The target was a HicA family toxin from a type II toxin-antitoxin system of an unclassified Methanoculleus.

Target sequence: MSRRPANRKARYHQISSTRSISLPRHPVVSGFETIKALKKLGFSFLRQVGSHVQMRKVVEGRRLRVTIPLHDELSTATLNTIVTDVAEFEGMTKEQIYDLLR

Starting nanobody, numbered sequentially along its chain: QVQLQESGGGLVQAGGSLRLSCAASGRLDDDYEMGWFRQAPGKEREFVAAVVFIFDYTYYADSVKGRFTISRDNAKNTVFLQMNSLKPEDTAVYYCAGTRRFRISESEEYYSYWGKGTQVTVSS

Structure prediction before any mutation:
Amino acid sequence: MSRRPANRKARYHQISSTRSISLPRHPVVSGFETIKALKKLGFSFLRQVGSHVQMRKVVEGRRLRVTIPLHDELSTATLNTIVTDVAEFEGMTKEQIYDLLR
Amino acid sequence: QVQLQESGGGLVQAGGSLRLSCAASGRLDDDYEMGWFRQAPGKEREFVAAVVFIFDYTYYADSVKGRFTISRDNAKNTVFLQMNSLKPEDTAVYYCAGTRRFRISESEEYYSYWGKGTQVTVSS
């Protein structure tokens, strides 16, 4: 039994645009949860600068440094940048990284 | 729901040492940050030291760096403050404090759990 997506999509037609509403494609996560996920991936604490934590991972001459704001909710842009960089470094998909944040 | 109890306070001569203990009512997992604050008569409570459990990262107020060391036991039930080279201006009630989901901040507003405090008096 397929359901049309319902409900909410149909009402978006009033000519008012729905284009400007960007629904998150990722979980809503804190800096704290992001740091825990990076630690599980083998990143280590490097330093704190103000309200930001820097973590680093080094693998056979490759390294990545990631800066994570200690906010209760990371902005979509910030989280996507972190996830993109980590996914490329690890050879994982962004979805696999987002799954660690859930 | 975490209860904290300090011990180890007392009277000590300047230049001496004391070790404070903070016992938690249960095991503190890696999500915790635990710290020490102090309040001298007529002054606001101020940050002393903290440890972030997930990294074992410690940090200190400038006034105690090099003299005080925060640490914890392997069971994560007890946090310690080793206080060396004590000065009369270290005289205060010392409070253990904790929060789940570390913030790495000296602000007491981020700490949810507080002990009753233990008096430290440093005589000249």
């Amino acid at each position: 039994m397929s359901r049309r997506p319902a409900n909410r999509k149909a009402r978006y037609h009033q000519i008012s645009s729905t284009r400007s509403i960007s629904l998150p494609r990722h979980p809503v996560v804190s800096g704290f949860e992001t740091i825990k996920a990076l630690k599980k991936l083998g990143f280590s604490f490097l330093r704190q600068v103000g309200s930001h934590v820097q973590m680093r991972k080094v693998v056979e001459g490759r390294r990545l440094r990631v800066t994570i704001p200690l906010h209760d909710e990371l902005s979509t842009a910030t989280l996507n940048t972190i996830v993109t960089d980590v996914a490329e470094f690890e050879g994982m998909t962004k979805e696999q990284i987002y799954d660690l944040l859930r | 729901q975490v209860q904290l109890q300090e011990s180890g306070g007392g009277l000590v001569q300047a230049g001496g040492s004391l070790r404070l203990s903070c016992a938690a009512s249960g095991r503190l997992d890696d999500d915790y940050e635990m710290g020490w604050f102090r309040q001298a008569p007529g002054k606001e409570r101020e940050f002393v030291a903290a440890v972030v459990f997930i990294f074992d990262y410690t940090y200190y107020a400038d006034s105690v760096k090099g003299r005080f060391t925060i640490s914890r036991d392997n069971a994560k039930n007890t946090v310690f403050l080793q206080m060396n080279s004590l000065k009369p201006e270290d005289t205060a009630v010392y409070y253990c404090a904790g929060t789940r989901r570390f913030r790495i901040s000296e602000s007491e507003e981020y700490y949810s759990y507080w002990g009753k405090g233990t008096q430290v008096t440093v005589s000249s």

All structures and binding outcomes described here were computed, not measured.

The first variant changed the binder's I to A at position 104, in CDR3, where I104 had rested against target Q48 and L70. The predicted effect was a looser hold on the target. The variant could not be placed with confidence, but alanine was probably too short to cover the same surface. The starting design remained the parent, meaning the best design so far and the base for further substitutions.

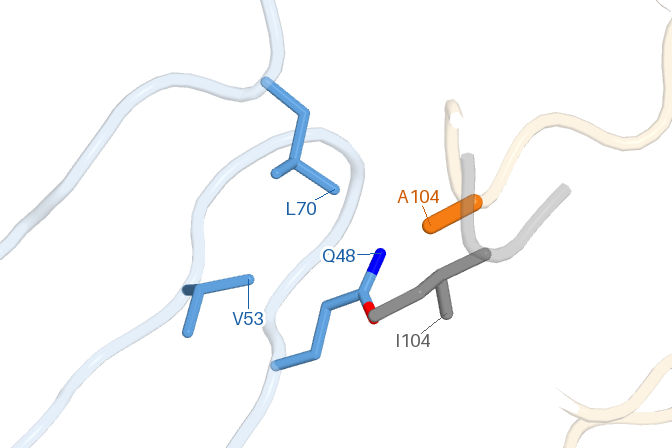
I to A at position 104, with the old side chain in gray, the new one in orange, and target Q48, V53 and L70 in blue. In every panel, a dashed line is a polar contact in that particular model; the text counts only contacts that most of the models share.

In CDR2, I was changed to M at position 54. I54 had lain against target K36 and K39, with a backbone hydrogen bond to K39. Versus the parent, this variant was predicted to bind better. M54 lost the hydrogen bond, but it kept both lysines and also reached target F32. A flexible, unbranched side chain may have fitted better along this helix, where the lysine stems offer nonpolar surface. The variant became the parent.

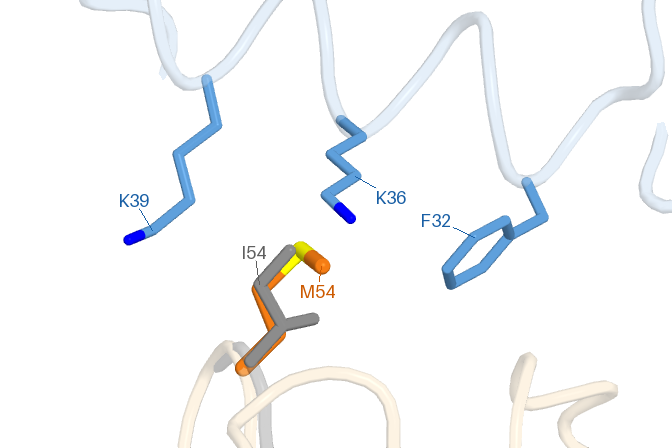
I to M at position 54, beside target F32, K36 and K39.

Next came F to I at position 55. The binder's F55 had touched I35, K39, F45 and M55 of the target, a mostly hydrophobic patch. After the substitution, the binder was expected to bind more loosely. I55 retained only F45. Elsewhere, binder M54 traded target K39 for I35, and binder R101 moved its salt bridge from target E33 to D72. Isoleucine, which branches close to the backbone, probably had the wrong shape to span the patch.

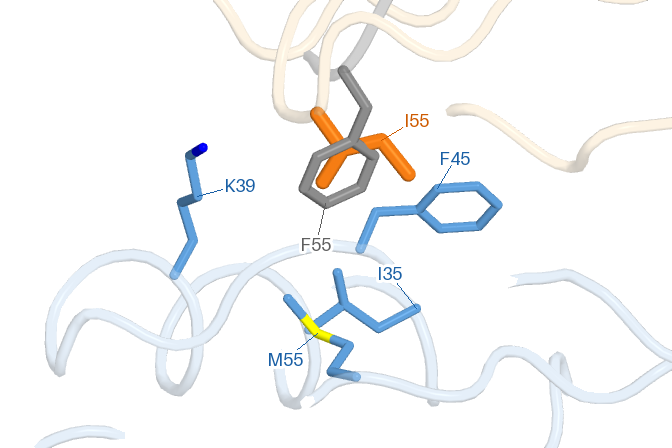
F to I at position 55, with target I35, K39, F45 and M55.

One variant combined D to N at position 31, in CDR1, with R to K at position 101, in CDR3. Both old residues had touched target F32. D31 had also leaned on target K36 and formed a salt bridge with it, while R101 had a hydrogen bond to target S30 and a salt bridge to E33. The modelled hold was looser. N31 and K101 kept only F32. Losing the polar contacts was a plausible cause, although the cost could not be divided between the substitutions.

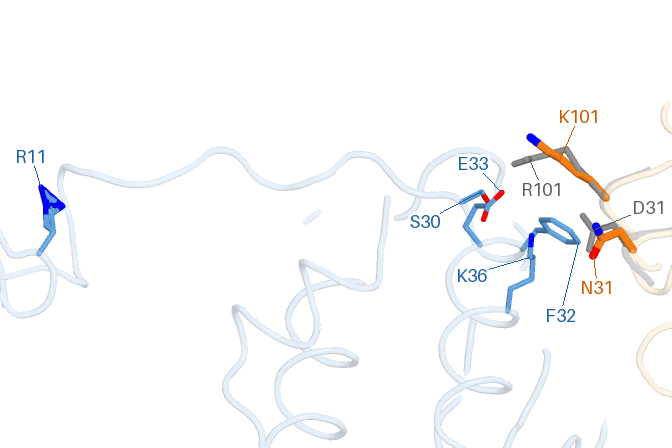
D to N at position 31 and R to K at position 101, near target S30, F32, E33 and K36.

M to R at position 54 replaced the side chain lying along target F32, K36 and K39. Compared with the parent, the variant was predicted to bind far worse. No reliable arrangement of the complex emerged. Arginine is long and flexible like methionine, but its positive charge was probably repelled by the two lysines.

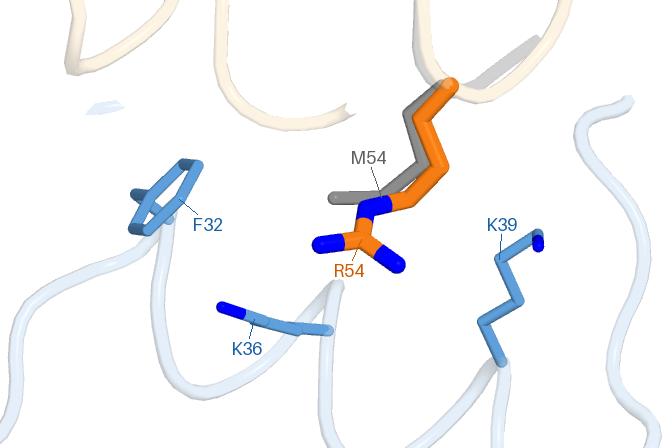
M to R at position 54, laid onto the parent's pose beside target F32, K36 and K39.

I to Q at position 104 altered the residue touching target Q48 and L70. After this change, the binder was expected to bind much more loosely, and its placement was uncertain. Glutamine has the length that alanine lacked, but ends in a polar amide. Together, the two variants suggested that this position needed both bulk and hydrophobicity.

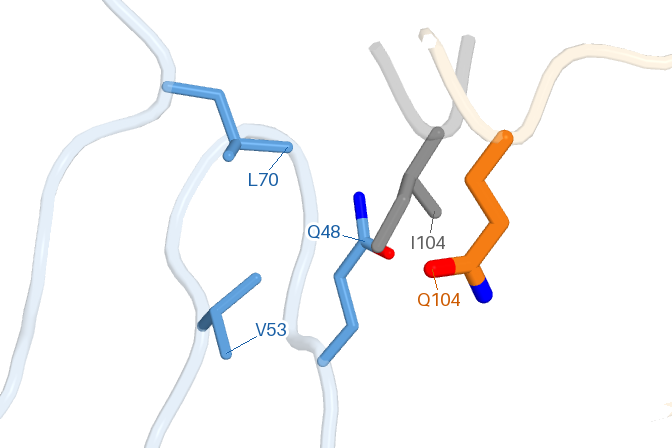
I to Q at position 104, with target Q48, V53 and L70.

F to L at position 102 was paired with R to L at position 103. In the parent, F102 had contacted target F32, I35 and L70, and R103 had formed a salt bridge with target D72. The computed effect was a far looser hold, with no dependable picture of the new contacts. An aromatic ring and a charge pair were removed together, and either loss could have mattered.

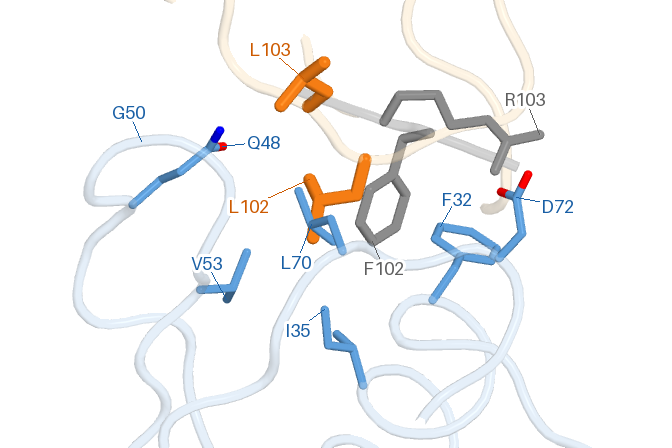
F to L at position 102 and R to L at position 103, with target residues including F32, I35, L70 and D72.

R to V at position 103 changed only the partner of target D72. Against the parent, predicted binding was far worse. V103 merely grazed target Q48, and the salt bridge was gone. This single substitution suggested that arginine's reach and positive charge mattered even with F102 in place.

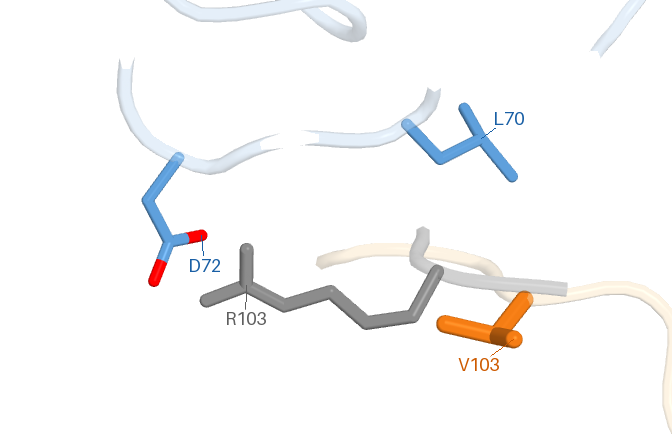
R to V at position 103, near target L70 and D72.

F to I at position 55 returned, now with S to D at position 112 in CDR3. F55 had covered target I35, K39, F45 and M55, whereas S112 had no consistent contact with the target. With both changes, the binder was expected to bind much more loosely, and it had no well-defined position on the target. The drop exceeded that for I55 alone, so D112 apparently added a cost that the contacts did not explain.

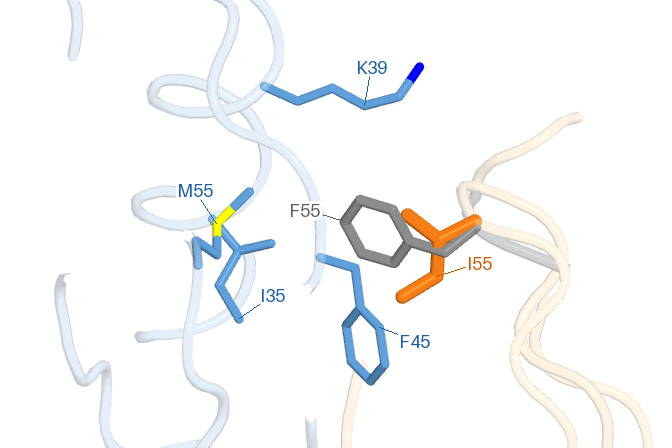
F to I at position 55, laid onto the parent's pose with target I35, K39, F45 and M55.

Another variant joined F to E at position 55 with Y to L at position 57. Both CDR2 rings had touched target F45, and F55 had also met target I35, K39 and M55. The predicted hold became far looser, and the new contacts could not be trusted. Burying a carboxylate against hydrophobic residues is generally costly, which offered a likely reason, though L57 may have contributed.

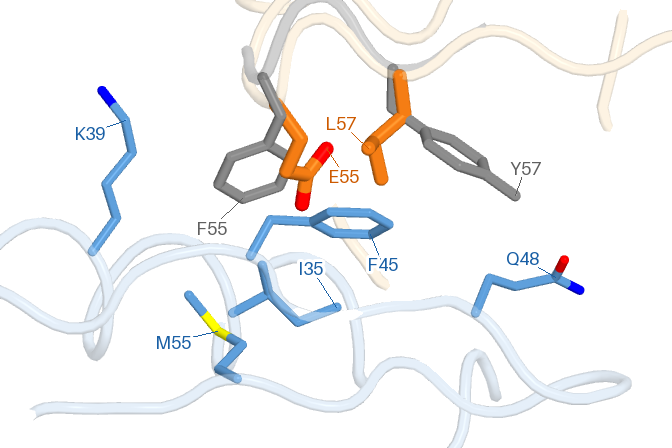
F to E at position 55 and Y to L at position 57, laid onto the parent's pose near target I35, F45, Q48 and M55.

The same two rings on target F45 were then replaced by F to L at position 55 and Y to H at position 57. Versus the parent, the variant was predicted to bind better. L55 touched target I35 and F45, while H57 kept F45 and gained a hydrogen bond to target Q48. Binder R101 lost its hydrogen bond to target S30. Leucine may have preserved enough hydrophobic contact while histidine supplied a polar partner, but neither was tested alone. Both were carried forward with M54 in the new parent.

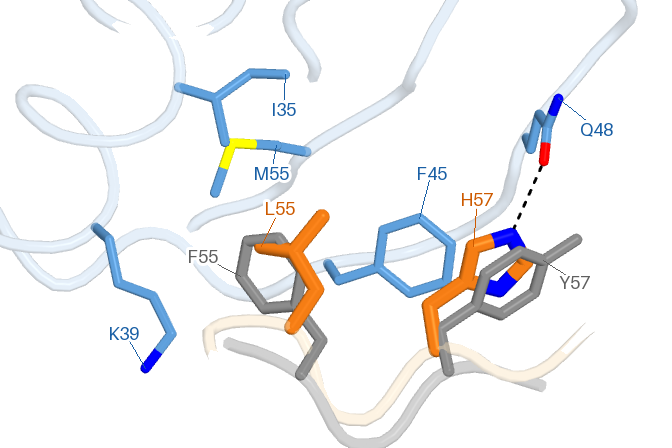
F to L at position 55 and Y to H at position 57, with target I35, K39, F45, Q48 and M55.

F to Y at position 102 added a hydroxyl to the ring that sat against target F32 and I35. After the substitution, the binder was expected to bind much more loosely. No convincing bound structure was obtained. The hydroxyl may have lacked room, or a hydrogen bond partner, on this nonpolar surface.

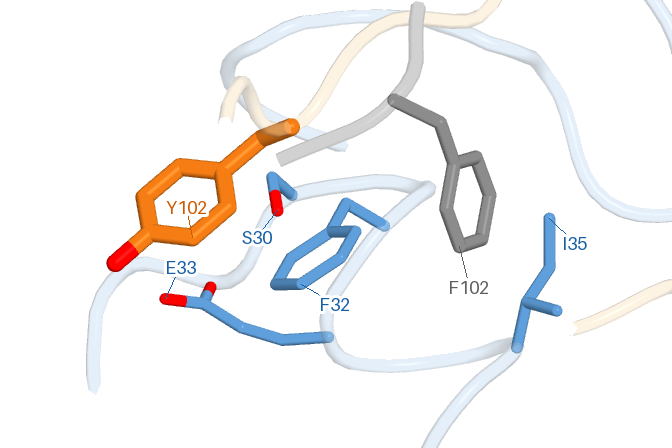
F to Y at position 102, laid onto the parent's pose beside target S30, F32, E33 and I35.

In CDR2, V to R at position 52 accompanied L to I at position 55. V52 had made no lasting target contact, and L55 had touched target I35 and F45. The computed effect was a far looser hold, with the binder's placement unresolved. Isoleucine had already fared poorly at position 55, and arginine might have disturbed the loop, but their shares could not be separated.

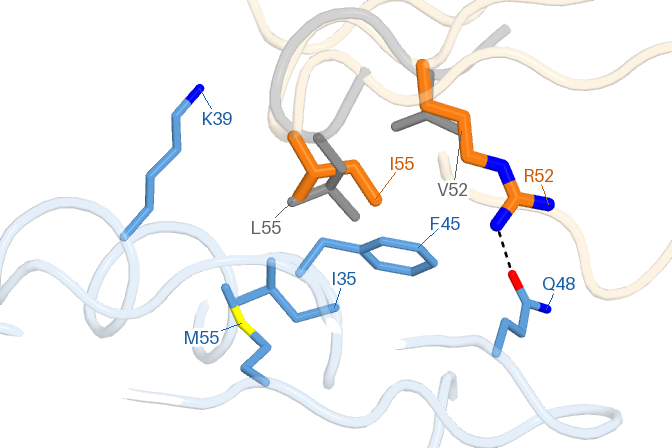
V to R at position 52 and L to I at position 55, near target I35, K39, F45, Q48 and M55.

D to S at position 31 was combined with Y to R at position 59, in CDR2. D31 had contacted target F32 and formed a salt bridge with K36, while Y59 had only brushed target Q48. Relative to the parent, the variant was predicted to bind worse. S31 kept F32 without the salt bridge, and R59 likewise only skimmed Q48. The missing charge pair was the likelier cause.

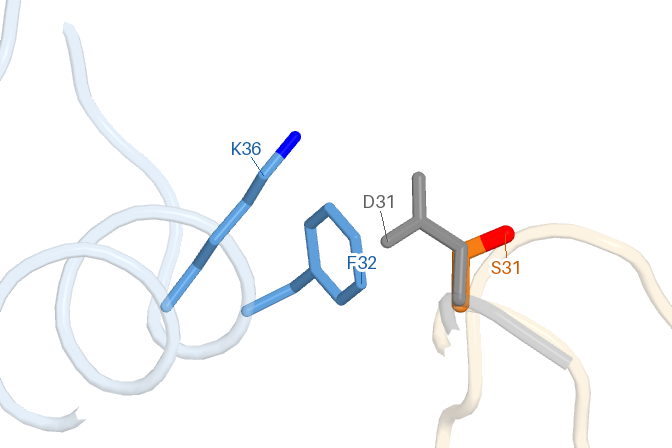
D to S at position 31 in the double variant, beside target F32 and K36.

L to Y at position 55 put a ring back where leucine had met target I35 and F45. With this substitution, the binder was expected to bind much more loosely, and where it sat on the target was unclear. Since phenylalanine had been accommodated here, tyrosine's hydroxyl was the probable difficulty, adding length and polarity against a hydrophobic patch.

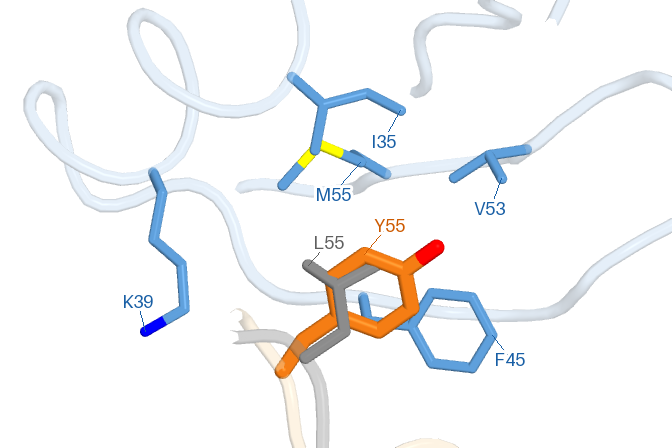
L to Y at position 55, laid onto the parent's pose with target I35, K39, F45, V53 and M55.

D to S at position 31 was also made alone, again replacing the residue that met target F32 and K36. The predicted hold was far looser than the parent's. S31 still touched F32, which pointed to the lost salt bridge as the reason. The milder drop in the double variant hinted that R59 had partly compensated, although its contacts did not show how.

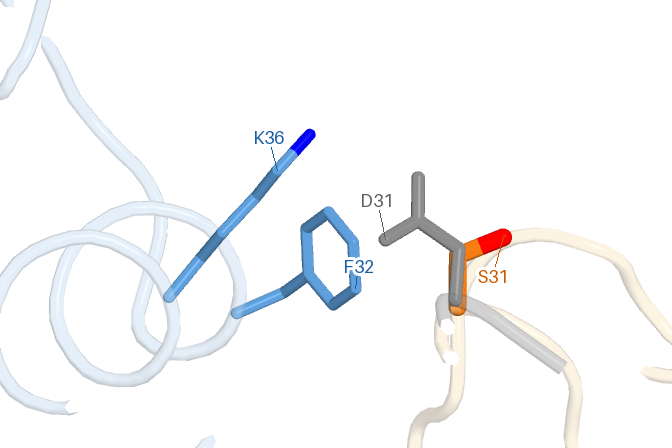
D to S at position 31 alone, beside target F32 and K36.

The best design overall carried I to M at position 54, F to L at position 55 and Y to H at position 57. It was predicted to bind far better than the starting nanobody, and its interface was modelled with moderate confidence.

Final sequence: QVQLQESGGGLVQAGGSLRLSCAASGRLDDDYEMGWFRQAPGKEREFVAAVVFMLDHTYYADSVKGRFTISRDNAKNTVFLQMNSLKPEDTAVYYCAGTRRFRISESEEYYSYWGKGTQVTVSS

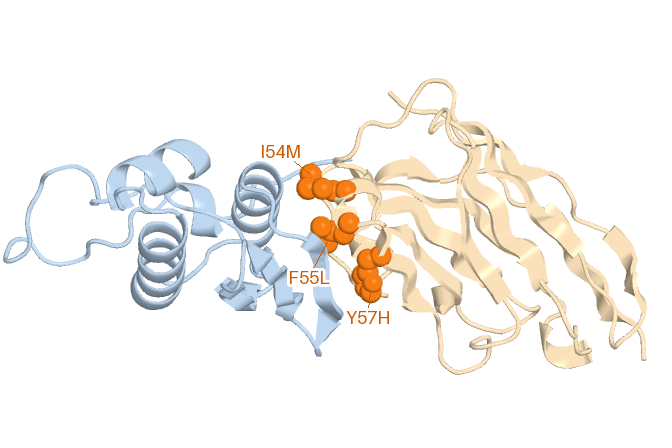
The whole final complex, with the target in pale blue, the binder in pale orange, and the side chains that differ from the start as orange spheres.

In the binder's CDR2, the predictions favored a flexible, nonpolar methionine at position 54, lying along target K36 and K39. They also favored leucine at 55, against target I35 and F45, together with histidine at 57, which touched F45 and hydrogen bonded to target Q48. In CDR3, they favored keeping bulky hydrophobic side chains, with phenylalanine at 102 on target F32 and I35, and isoleucine at 104 on target Q48 and L70. Matched charges completed the interface, pairing binder D31 with target K36, binder R101 with target E33, and binder R103 with target D72, although R101 was never changed alone.

The predictions argued against removing those charges, placing a positive charge at position 54, or putting a small or polar residue at 104. They also disfavored tyrosine at 55 or 102, isoleucine at 55, and probably a negative charge at 55. Overall, they favored a binder with closely fitting nonpolar side chains on the target's hydrophobic surface and complementary charges around it.